ClpS is a bacterial adapter protein that delivers substrates to the ATP-dependent Clp protease, and the version targeted here came from Pseudomonadota. The site on it combined a helical surface with an adjoining loop, and the binder was a nanobody of 123 residues. All structures and binding outcomes described here were computed predictions, and none was measured in an experiment.

Target sequence: MSTSSQNDLLLAPSAQKSDVAQPDLFEVVLHNDDYTTMDFVIEVICRFFYQTAEVAEKLMLKVHFEGSAVVGIFPRDIAETKARQVIAYAREKGHPLMCSIRPQ

Starting nanobody: QVQLQESGGGLVQAGGSLRLSCAASGQTFSIYYMGWFRQAPGKEREFVALINWGSGNPYYADSVQGRFTISRDNAETTVYLQMNSLKPEDTAVYYCAAVKSRESGLGGDFDYWGQGTQVTVSS

Predicted structure:
């Protein structure tokens, strides 16, 4: 089937600015609280977001000083799964650590 | 208990340098982080620099990155803040502070504080 250049109707917008479907990216965010330990936050960041211990420590300190930090960026389904895993792990270990996602 | 004592503050011209020291005494084996905060008149206390006592890894506020260097001396249980390229905006009382190991809550205040040392940067 040829592309329809035979169609003399040039009515379709010829601007081919279509967004090819790419997954929307979501930030996974950790939030400060008074009870989750600093060491536990470092462990979470290393375990679920594959950061080195040194990077994880910097992110933990950012949560402490700034109230929150982005710890990973993923397509929505993965970001949701990561946030649920973090919350479940934290509750299993007795920490109130909160984790959310938001559009990048 | 841990006691912290700052020294090295003073008056310096803009563009100059100062080195602050903070000596810790008492039960210092429980220190997890140690570092510096500052408070200018009428402003909230703000973070300046922090060092992980075990690893020696430093962390800095954006406002001082590249100008200030934190370091430690384990033998003397002392941290230093080398302050270069000082600006009038750096004028403040500088406080040494420390965090206990592993029992420290994420949002908790620091466990130990010094009395502060004045740094004044004239224009």
């Amino acid at each position: 089937m040829s592309t329809s250049s035979q169609n003399d109707l040039l009515l379709a917008p010829s601007a081919q600015k279509s967004d090819v479907a790419q997954p929307d990216l979501f930030e996974v965010v950790l939030h400060n609280d008074d009870y989750t330990t600093m060491d536990f936050v470092i462990e979470v960041i290393c375990r679920f977001f594959y950061q080195t211990a040194e990077v994880a420590e910097k992110l933990m300190l950012k949560v402490h000083f700034e109230g929150s930090a982005v710890v990973g960026i993923f397509p929505r389904d993965i970001a949701e799964t990561k946030a649920r895993q973090v919350i479940a792990y934290a509750r299993e270990k007795g920490h109130p650590l909160m984790c959310s996602i938001r559009p990048q | 208990q841990v006691q912290l004592q700052e020294s090295g503050g003073g008056l310096v011209q803009a563009g100059g340098s100062l080195r602050l020291s903070c000596a810790a005494s008492g039960q210092t084996f429980s220190i997890y982080y140690m570092g510096w905060f500052r408070q200018a008149p009428g402003k909230e206390r703000e973070f300046v620099a922090l060092i992980n006592w075990g690893s020696g890894n430093p962390y800095y506020a954006d406002s001082v990155q590249g100008r200030f260097t934190i370091s430690r001396d384990n033998a003397e249980t002392t941290v230093y803040l080398q302050m270069n390229s000082l600006k009038p905006e750096d004028t403040a009382v500088y406080y040494c502070a420390a965090v206990k190991s592993r029992e420290s809550g994420l949002g908790g205040d620091f466990d130990y504080w010094g009395q502060g040392t004045q740094v004044t940067v004239s224009s």

Residues are numbered sequentially along each chain, not by an antibody scheme. In the starting model, the nanobody's Tyr33, Asn52 and Tyr59 hydrogen-bonded to target Glu57, while its Phe37, Phe47, Leu50 and Phe110 gathered around target Phe65. CDR3, the third antigen-binding loop, ran along the target stretch from Asn32 to Met38 and set its own Leu106 against target Val41, Met60 and Val63. Each variant was made from the best design so far and compared with it.

The first variant, p.Tyr33Arg/p.Gly108Asn, was predicted to bind far worse than the starting nanobody. Tyr33 in CDR1 had bonded to target Glu57 and rested against Met60 and Leu61, whereas Gly108 in CDR3 only grazed the target. No reliable pose emerged. Arginine might seem a natural partner for glutamate, but it lacks tyrosine's aromatic ring, which may have mattered on this partly hydrophobic patch.

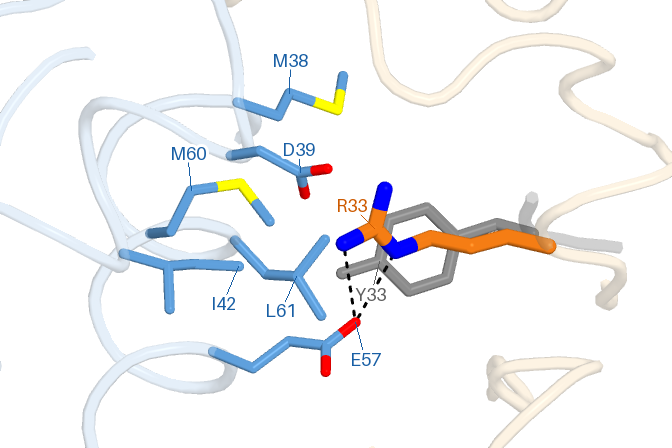
The p.Tyr33Arg substitution near target Glu57, Met60 and Leu61, with the old side chain gray, the new one orange and target residues blue. Here and below, any dashes link polar atoms that lie close in one sampled model; the text follows the consensus of the predictions, so the two can differ.

In CDR3, p.Gly107Tyr was expected to reduce affinity. The glycine backbone had hydrogen-bonded to target Asn32 and Asp33. Tyrosine exchanged those bonds for packing against target Asn32 and Asp34, and nanobody Ser104 lost its backbone bond to target Met38, suggesting that the added bulk displaced the loop.

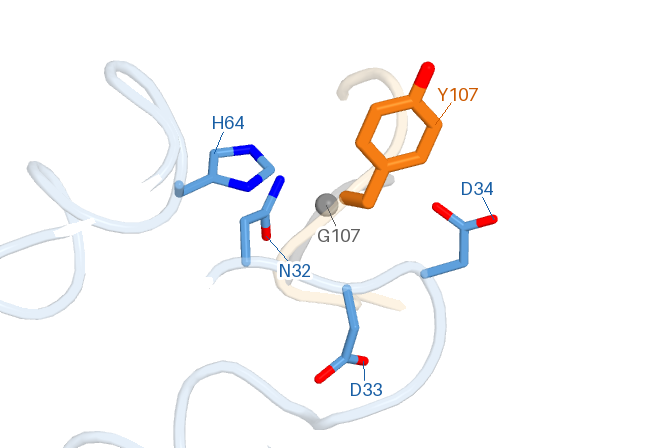
The p.Gly107Tyr substitution with target Asn32, Asp33, Asp34 and His64.

The pair p.Leu106Ile/p.Asp109Pro was predicted to be neutral and was not kept. Isoleucine preserved the loop's backbone hydrogen bonds to target Thr36 and His64 and its hydrophobic contacts with Val41, Met60 and Val63. Its other packing moved from target Asn32 to Thr36, Met38 and His64. Nanobody position 109 made no consistent contact as either aspartate or proline.

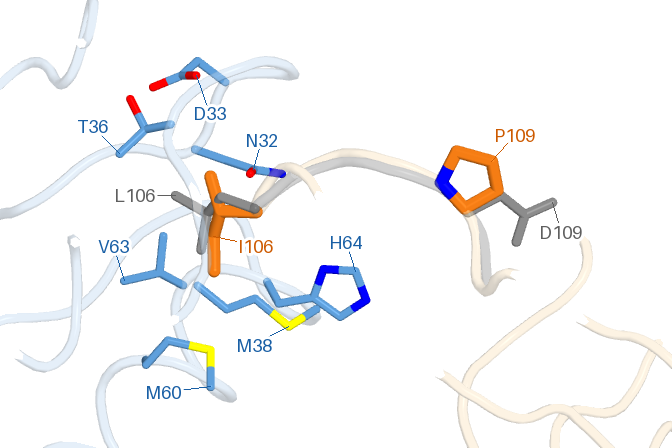
The p.Leu106Ile/p.Asp109Pro substitutions with target Thr36, Met38, Met60, Val63 and His64.

The calculation favored p.Val99Lys, which became the best design so far. Valine, near the start of CDR3, had no stable contact with the target, but the longer lysine reached target Met38. Lysine carries its charge at the end of a hydrocarbon chain that can lie against methionine. That added packing plausibly outweighed the loss of contact between nanobody Tyr33 and target Met60.

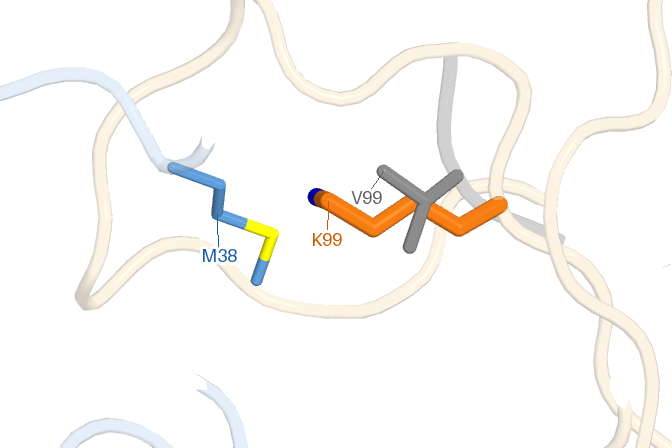
The p.Val99Lys substitution beside target Met38.

With Lys99 now in the nanobody, p.Asn52Tyr/p.Leu106Glu was predicted to be strongly deleterious. Asn52 in CDR2 had bonded to target Glu57, and Leu106 in CDR3 had nestled among target Met38, Val41, Met60 and Val63. The variant could not be placed with confidence. Burying a carboxylate among hydrophobic side chains is usually costly, although the bulky tyrosine could also have been responsible.

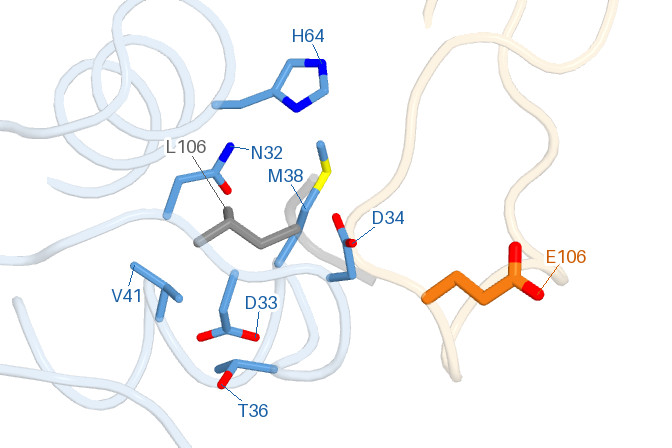
The p.Leu106Glu substitution, laid onto the earlier design's pose, with target Thr36, Met38, Val41 and His64.

The single substitution p.Gly107Phe was predicted to bind worse. Phenylalanine leaned on target His64, but the backbone bonds to target Asn32 and Asp33 disappeared, and nanobody Leu106 lost touch with target Val63. As with tyrosine, a new ring contact seemed a poor exchange for glycine's close backbone approach.

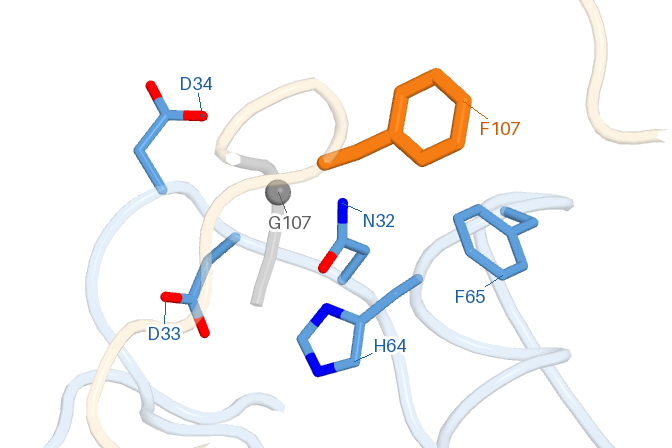
The p.Gly107Phe substitution with target Asn32, Asp33, His64 and Phe65.

Next, p.Tyr33Leu/p.Arg102Tyr was disfavored by the calculation. Leucine in CDR1 could not supply the hydrogen bond to target Glu57 and only brushed target Leu61, which also lost its contact with nanobody Leu50. In CDR3, Arg102 had formed salt bridges with target Asp39 and Glu57. Tyrosine there retained the backbone bonds to target Met38 and Asp39, hydrogen-bonded to Glu57 and reached Met60, but offered no positive charge. Either substitution could have weakened the match to the target's acidic residues.

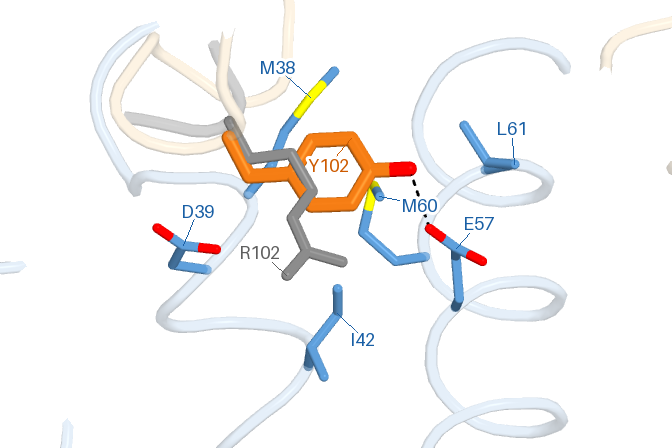
The p.Arg102Tyr substitution with target Met38, Asp39, Ile42, Glu57 and Met60.

A large drop in affinity was expected for p.Leu50Tyr/p.Gly105Asp. Leu50 in CDR2 had lain against target Leu61 and Phe65, while Gly105 in CDR3 skimmed target Asp34, Tyr35 and Thr36. Without a trustworthy pose, the cause remained uncertain. Tyrosine may have crowded the hydrophobic patch, or the new aspartate may have been repelled by target Asp34.

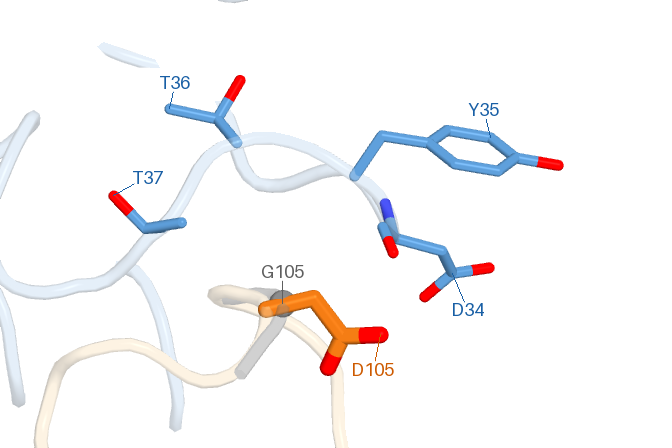
The p.Gly105Asp substitution with target Asp34, Tyr35, Thr36 and Thr37.

The variant p.Gly107Leu was predicted to be damaging. The new leucine contacted target Asn32, Met38, Met60 and His64, but lacked glycine's backbone bonds. Its neighbor Leu106 shifted toward target Asp34, giving up the bond to Thr36 and the contacts with Asn32 and Val41. Aliphatic bulk at this position thus appeared to disturb the loop, as aromatic bulk had.

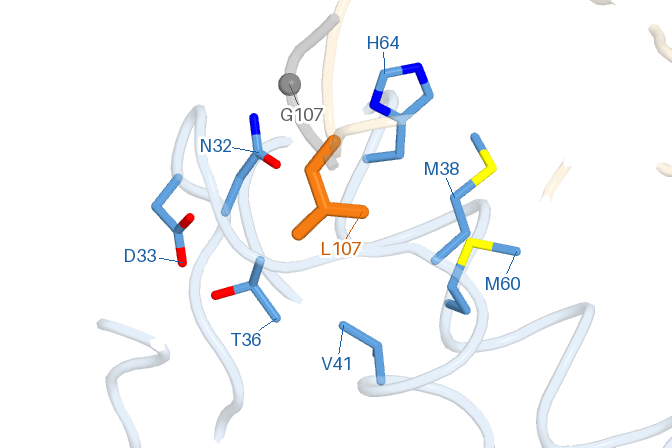
The p.Gly107Leu substitution with target Asn32, Asp33, Met38, Met60 and His64.

The calculation strongly disfavored p.Tyr33Gln/p.Gly105Thr, for which it found no dependable binding arrangement. Glutamine can donate hydrogen bonds, but may have been a poor replacement for a ring that rested on target Glu57 and Leu61. Threonine also introduced a branched side chain where glycine had lightly touched the target loop, and the two effects could not be separated.

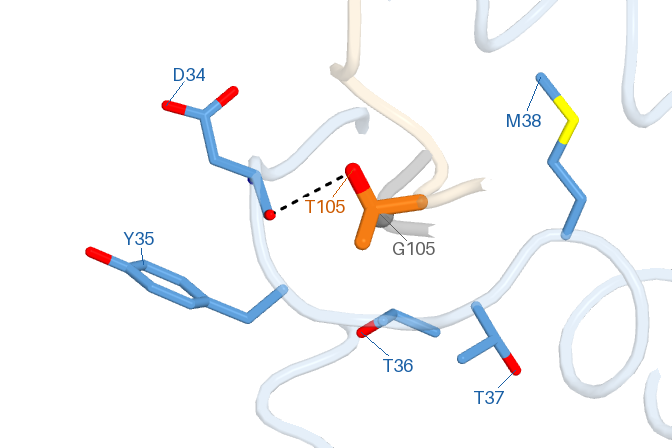
The p.Gly105Thr substitution with the target stretch from Asp34 to Met38.

The combination p.Tyr59His/p.Gly105Pro was predicted to bind better, and both substitutions joined Lys99 in the best design so far. Histidine in CDR2 reproduced tyrosine's hydrogen bond to target Glu57 and its packing against Glu57, Lys58 and Leu61. Proline turned glycine's glancing touch into packing against target Asp34. Its ring may also have steadied CDR3 in the bound shape, but neither substitution was tested alone.

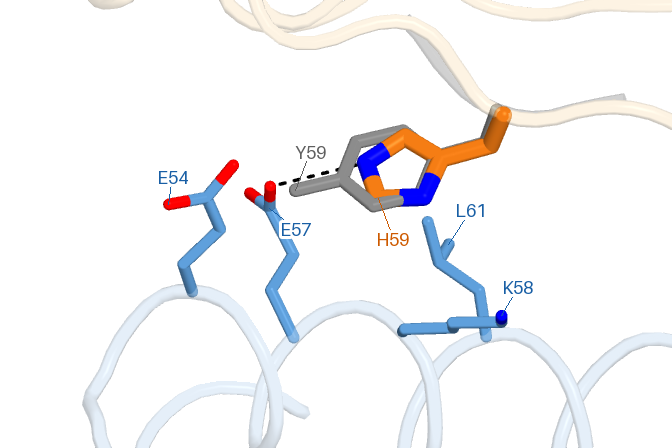
The p.Tyr59His substitution with target Glu54, Glu57, Lys58 and Leu61.

In CDR1, p.Tyr32Leu/p.Tyr33Ser was predicted to be highly damaging. Nanobody Tyr32 had made only marginal contact with target Glu57, whereas Tyr33 had bonded to it and covered target Leu61. The resulting pose was too uncertain to interpret, but serine was probably too short to do tyrosine's job, despite also bearing a hydroxyl group.

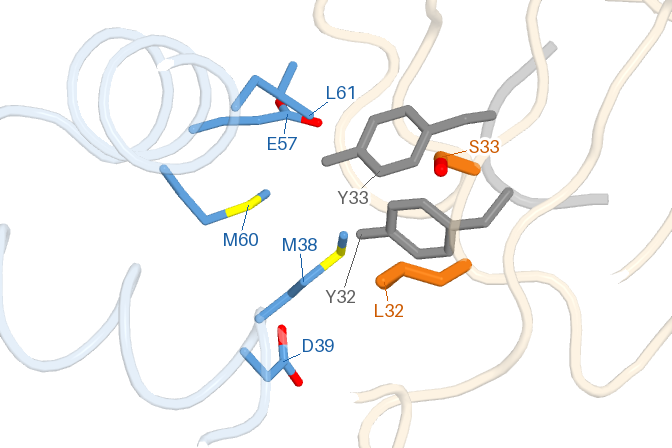
The p.Tyr32Leu/p.Tyr33Ser substitutions with target Glu57, Met60 and Leu61.

Much weaker binding was predicted for p.Tyr32Gln/p.Phe110Ile. Phe110 in CDR3 had packed against target Phe65, which isoleucine scarcely reached, and glutamine lost the faint CDR1 contact with target Glu57. Nanobody Leu106 gained packing against target His64. The loss of contact between aromatic rings was a likely cause, though a role for Tyr32 in shaping CDR1 could not be excluded.

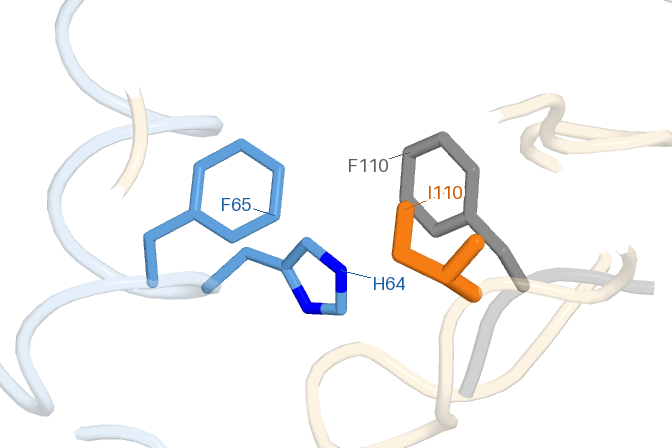
The p.Phe110Ile substitution with target His64 and Phe65.

The variant p.Asn57Ser/p.Glu103Thr was expected to reduce affinity sharply. Asn57 in CDR2 had rested on target Glu54, and the shorter serine made little contact. In CDR3, threonine removed a negative charge close to target Asp39, which would ordinarily seem helpful. These contacts did not explain so large a setback.

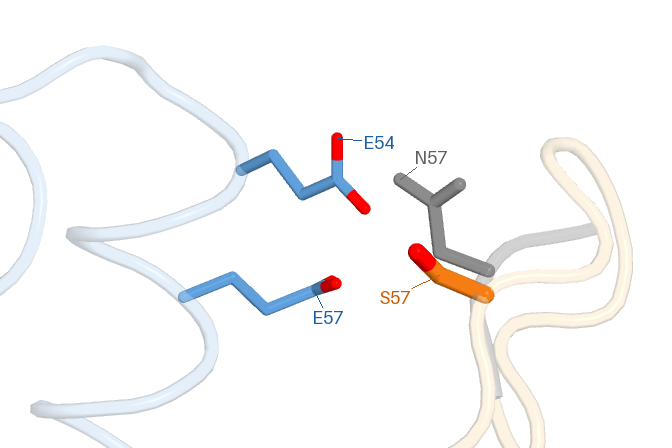
The p.Asn57Ser substitution with target Glu54 and Glu57.

On its own, p.Asn52Ile was predicted to be severely deleterious. Isoleucine still touched target Glu57 but could not hydrogen-bond to it, and nanobody Tyr33 and His59 lost their bonds to that glutamate too. New bonds formed from nanobody Tyr32 to target Glu57 and from nanobody Tyr33 to target His64, evidently without compensating. The small asparagine appeared to organize a whole polar network.

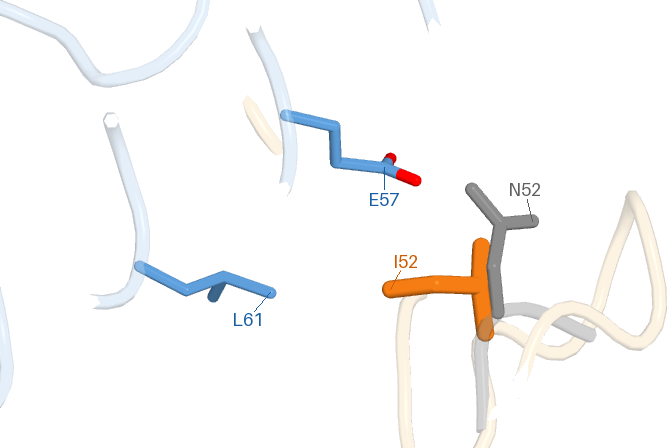
The p.Asn52Ile substitution with target Glu57 and Leu61.

The pair p.Leu106Ile/p.Gly108Asn was expected to enhance affinity and was carried forward. Isoleucine kept the backbone bonds and hydrophobic contacts of leucine, while trading packing against target Asn32 for Thr36 and His64. Asparagine merely grazed target Asp34 and His64. Elsewhere, nanobody Tyr33 regained target Met60, and nanobody Pro105 reached target Tyr35. The same isoleucine had appeared in a neutral variant earlier, so the gain may have come from asparagine, from the substitutions adopted since, acting with isoleucine, or from both.

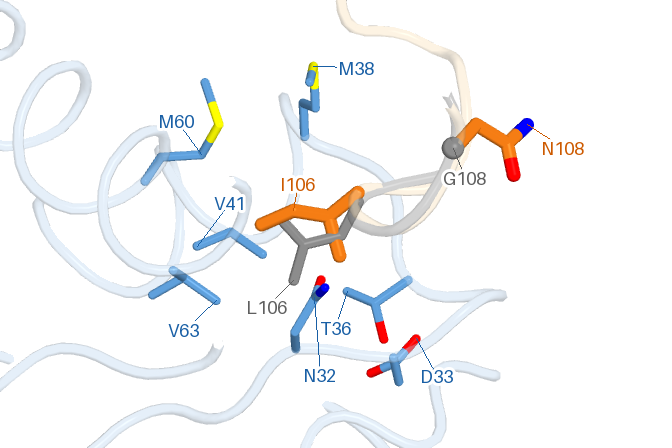
The p.Leu106Ile/p.Gly108Asn substitutions with target Thr36, Met38, Val41, Met60 and Val63.

Made from that design, p.Ile106Pro was predicted to bind far worse. Proline held none of isoleucine's contacts, and nanobody Gly107 lost its backbone bond to target Asp33. Proline has no backbone amide hydrogen to donate and restricts the chain's shape, which probably made it incompatible with both pairing to target Thr36 and filling the hydrophobic pocket.

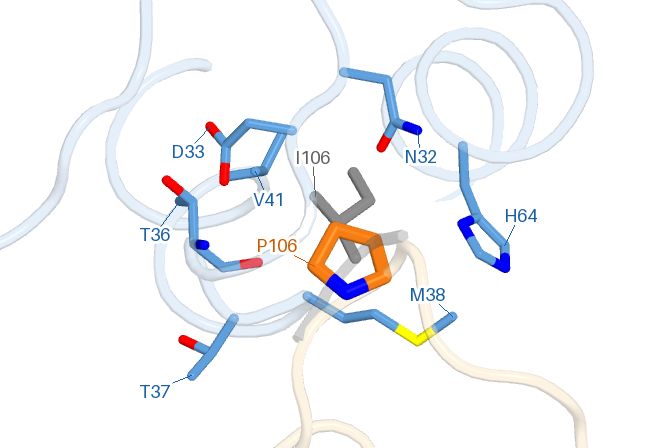
The p.Ile106Pro substitution with target Asp33, Thr36, Met38, Val41 and His64.

The best design overall carried p.Tyr59His/p.Val99Lys/p.Gly105Pro/p.Leu106Ile/p.Gly108Asn. It was predicted to bind far better than the starting nanobody, and its interface was modelled with confidence.

Final nanobody: QVQLQESGGGLVQAGGSLRLSCAASGQTFSIYYMGWFRQAPGKEREFVALINWGSGNPHYADSVQGRFTISRDNAETTVYLQMNSLKPEDTAVYYCAAKKSRESPIGNDFDYWGQGTQVTVSS

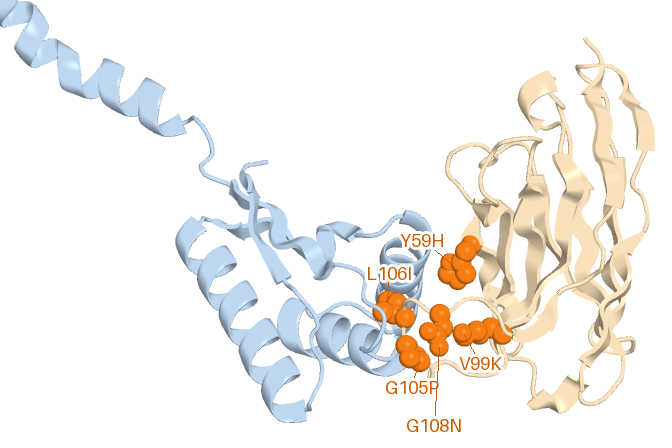
The whole final complex, with the target pale blue, the nanobody pale orange and side chains that differ from the start as orange spheres.

For this target, the predictions favored a CDR3 that paired its backbone with target Asp33, Thr36, Met38 and Asp39 while placing leucine or isoleucine at position 106 among target Met38, Val41, Met60 and Val63. Nanobody position 107 did best as glycine, and lysine at 99 added useful reach toward target Met38. The nanobody's Pro105 and Asn108 were favored too, though only as members of pairs.

On the helical surface, the predictions favored hydrogen-bond donors around target Glu57, supplied by nanobody Tyr33, Asn52 and histidine or tyrosine at 59, with Arg102 contributing a positive charge. Target Leu61 and Phe65 were best met by hydrophobic side chains, including the nanobody's Leu50 and Phe110, alongside the untested framework residues Phe37 and Phe47.

The clearest things to avoid in the nanobody were a bulky residue at 107, proline at 106 and a nonpolar replacement for Asn52. Paired substitutions also cautioned, less directly, against replacing Tyr33 or Phe110, placing acidic residues at 105 or 106, and changing Asn57 and Glu103 together. Across these predictions, added packing tended to help only when the hydrogen bonds to target Glu57 and the target's backbone stayed in place.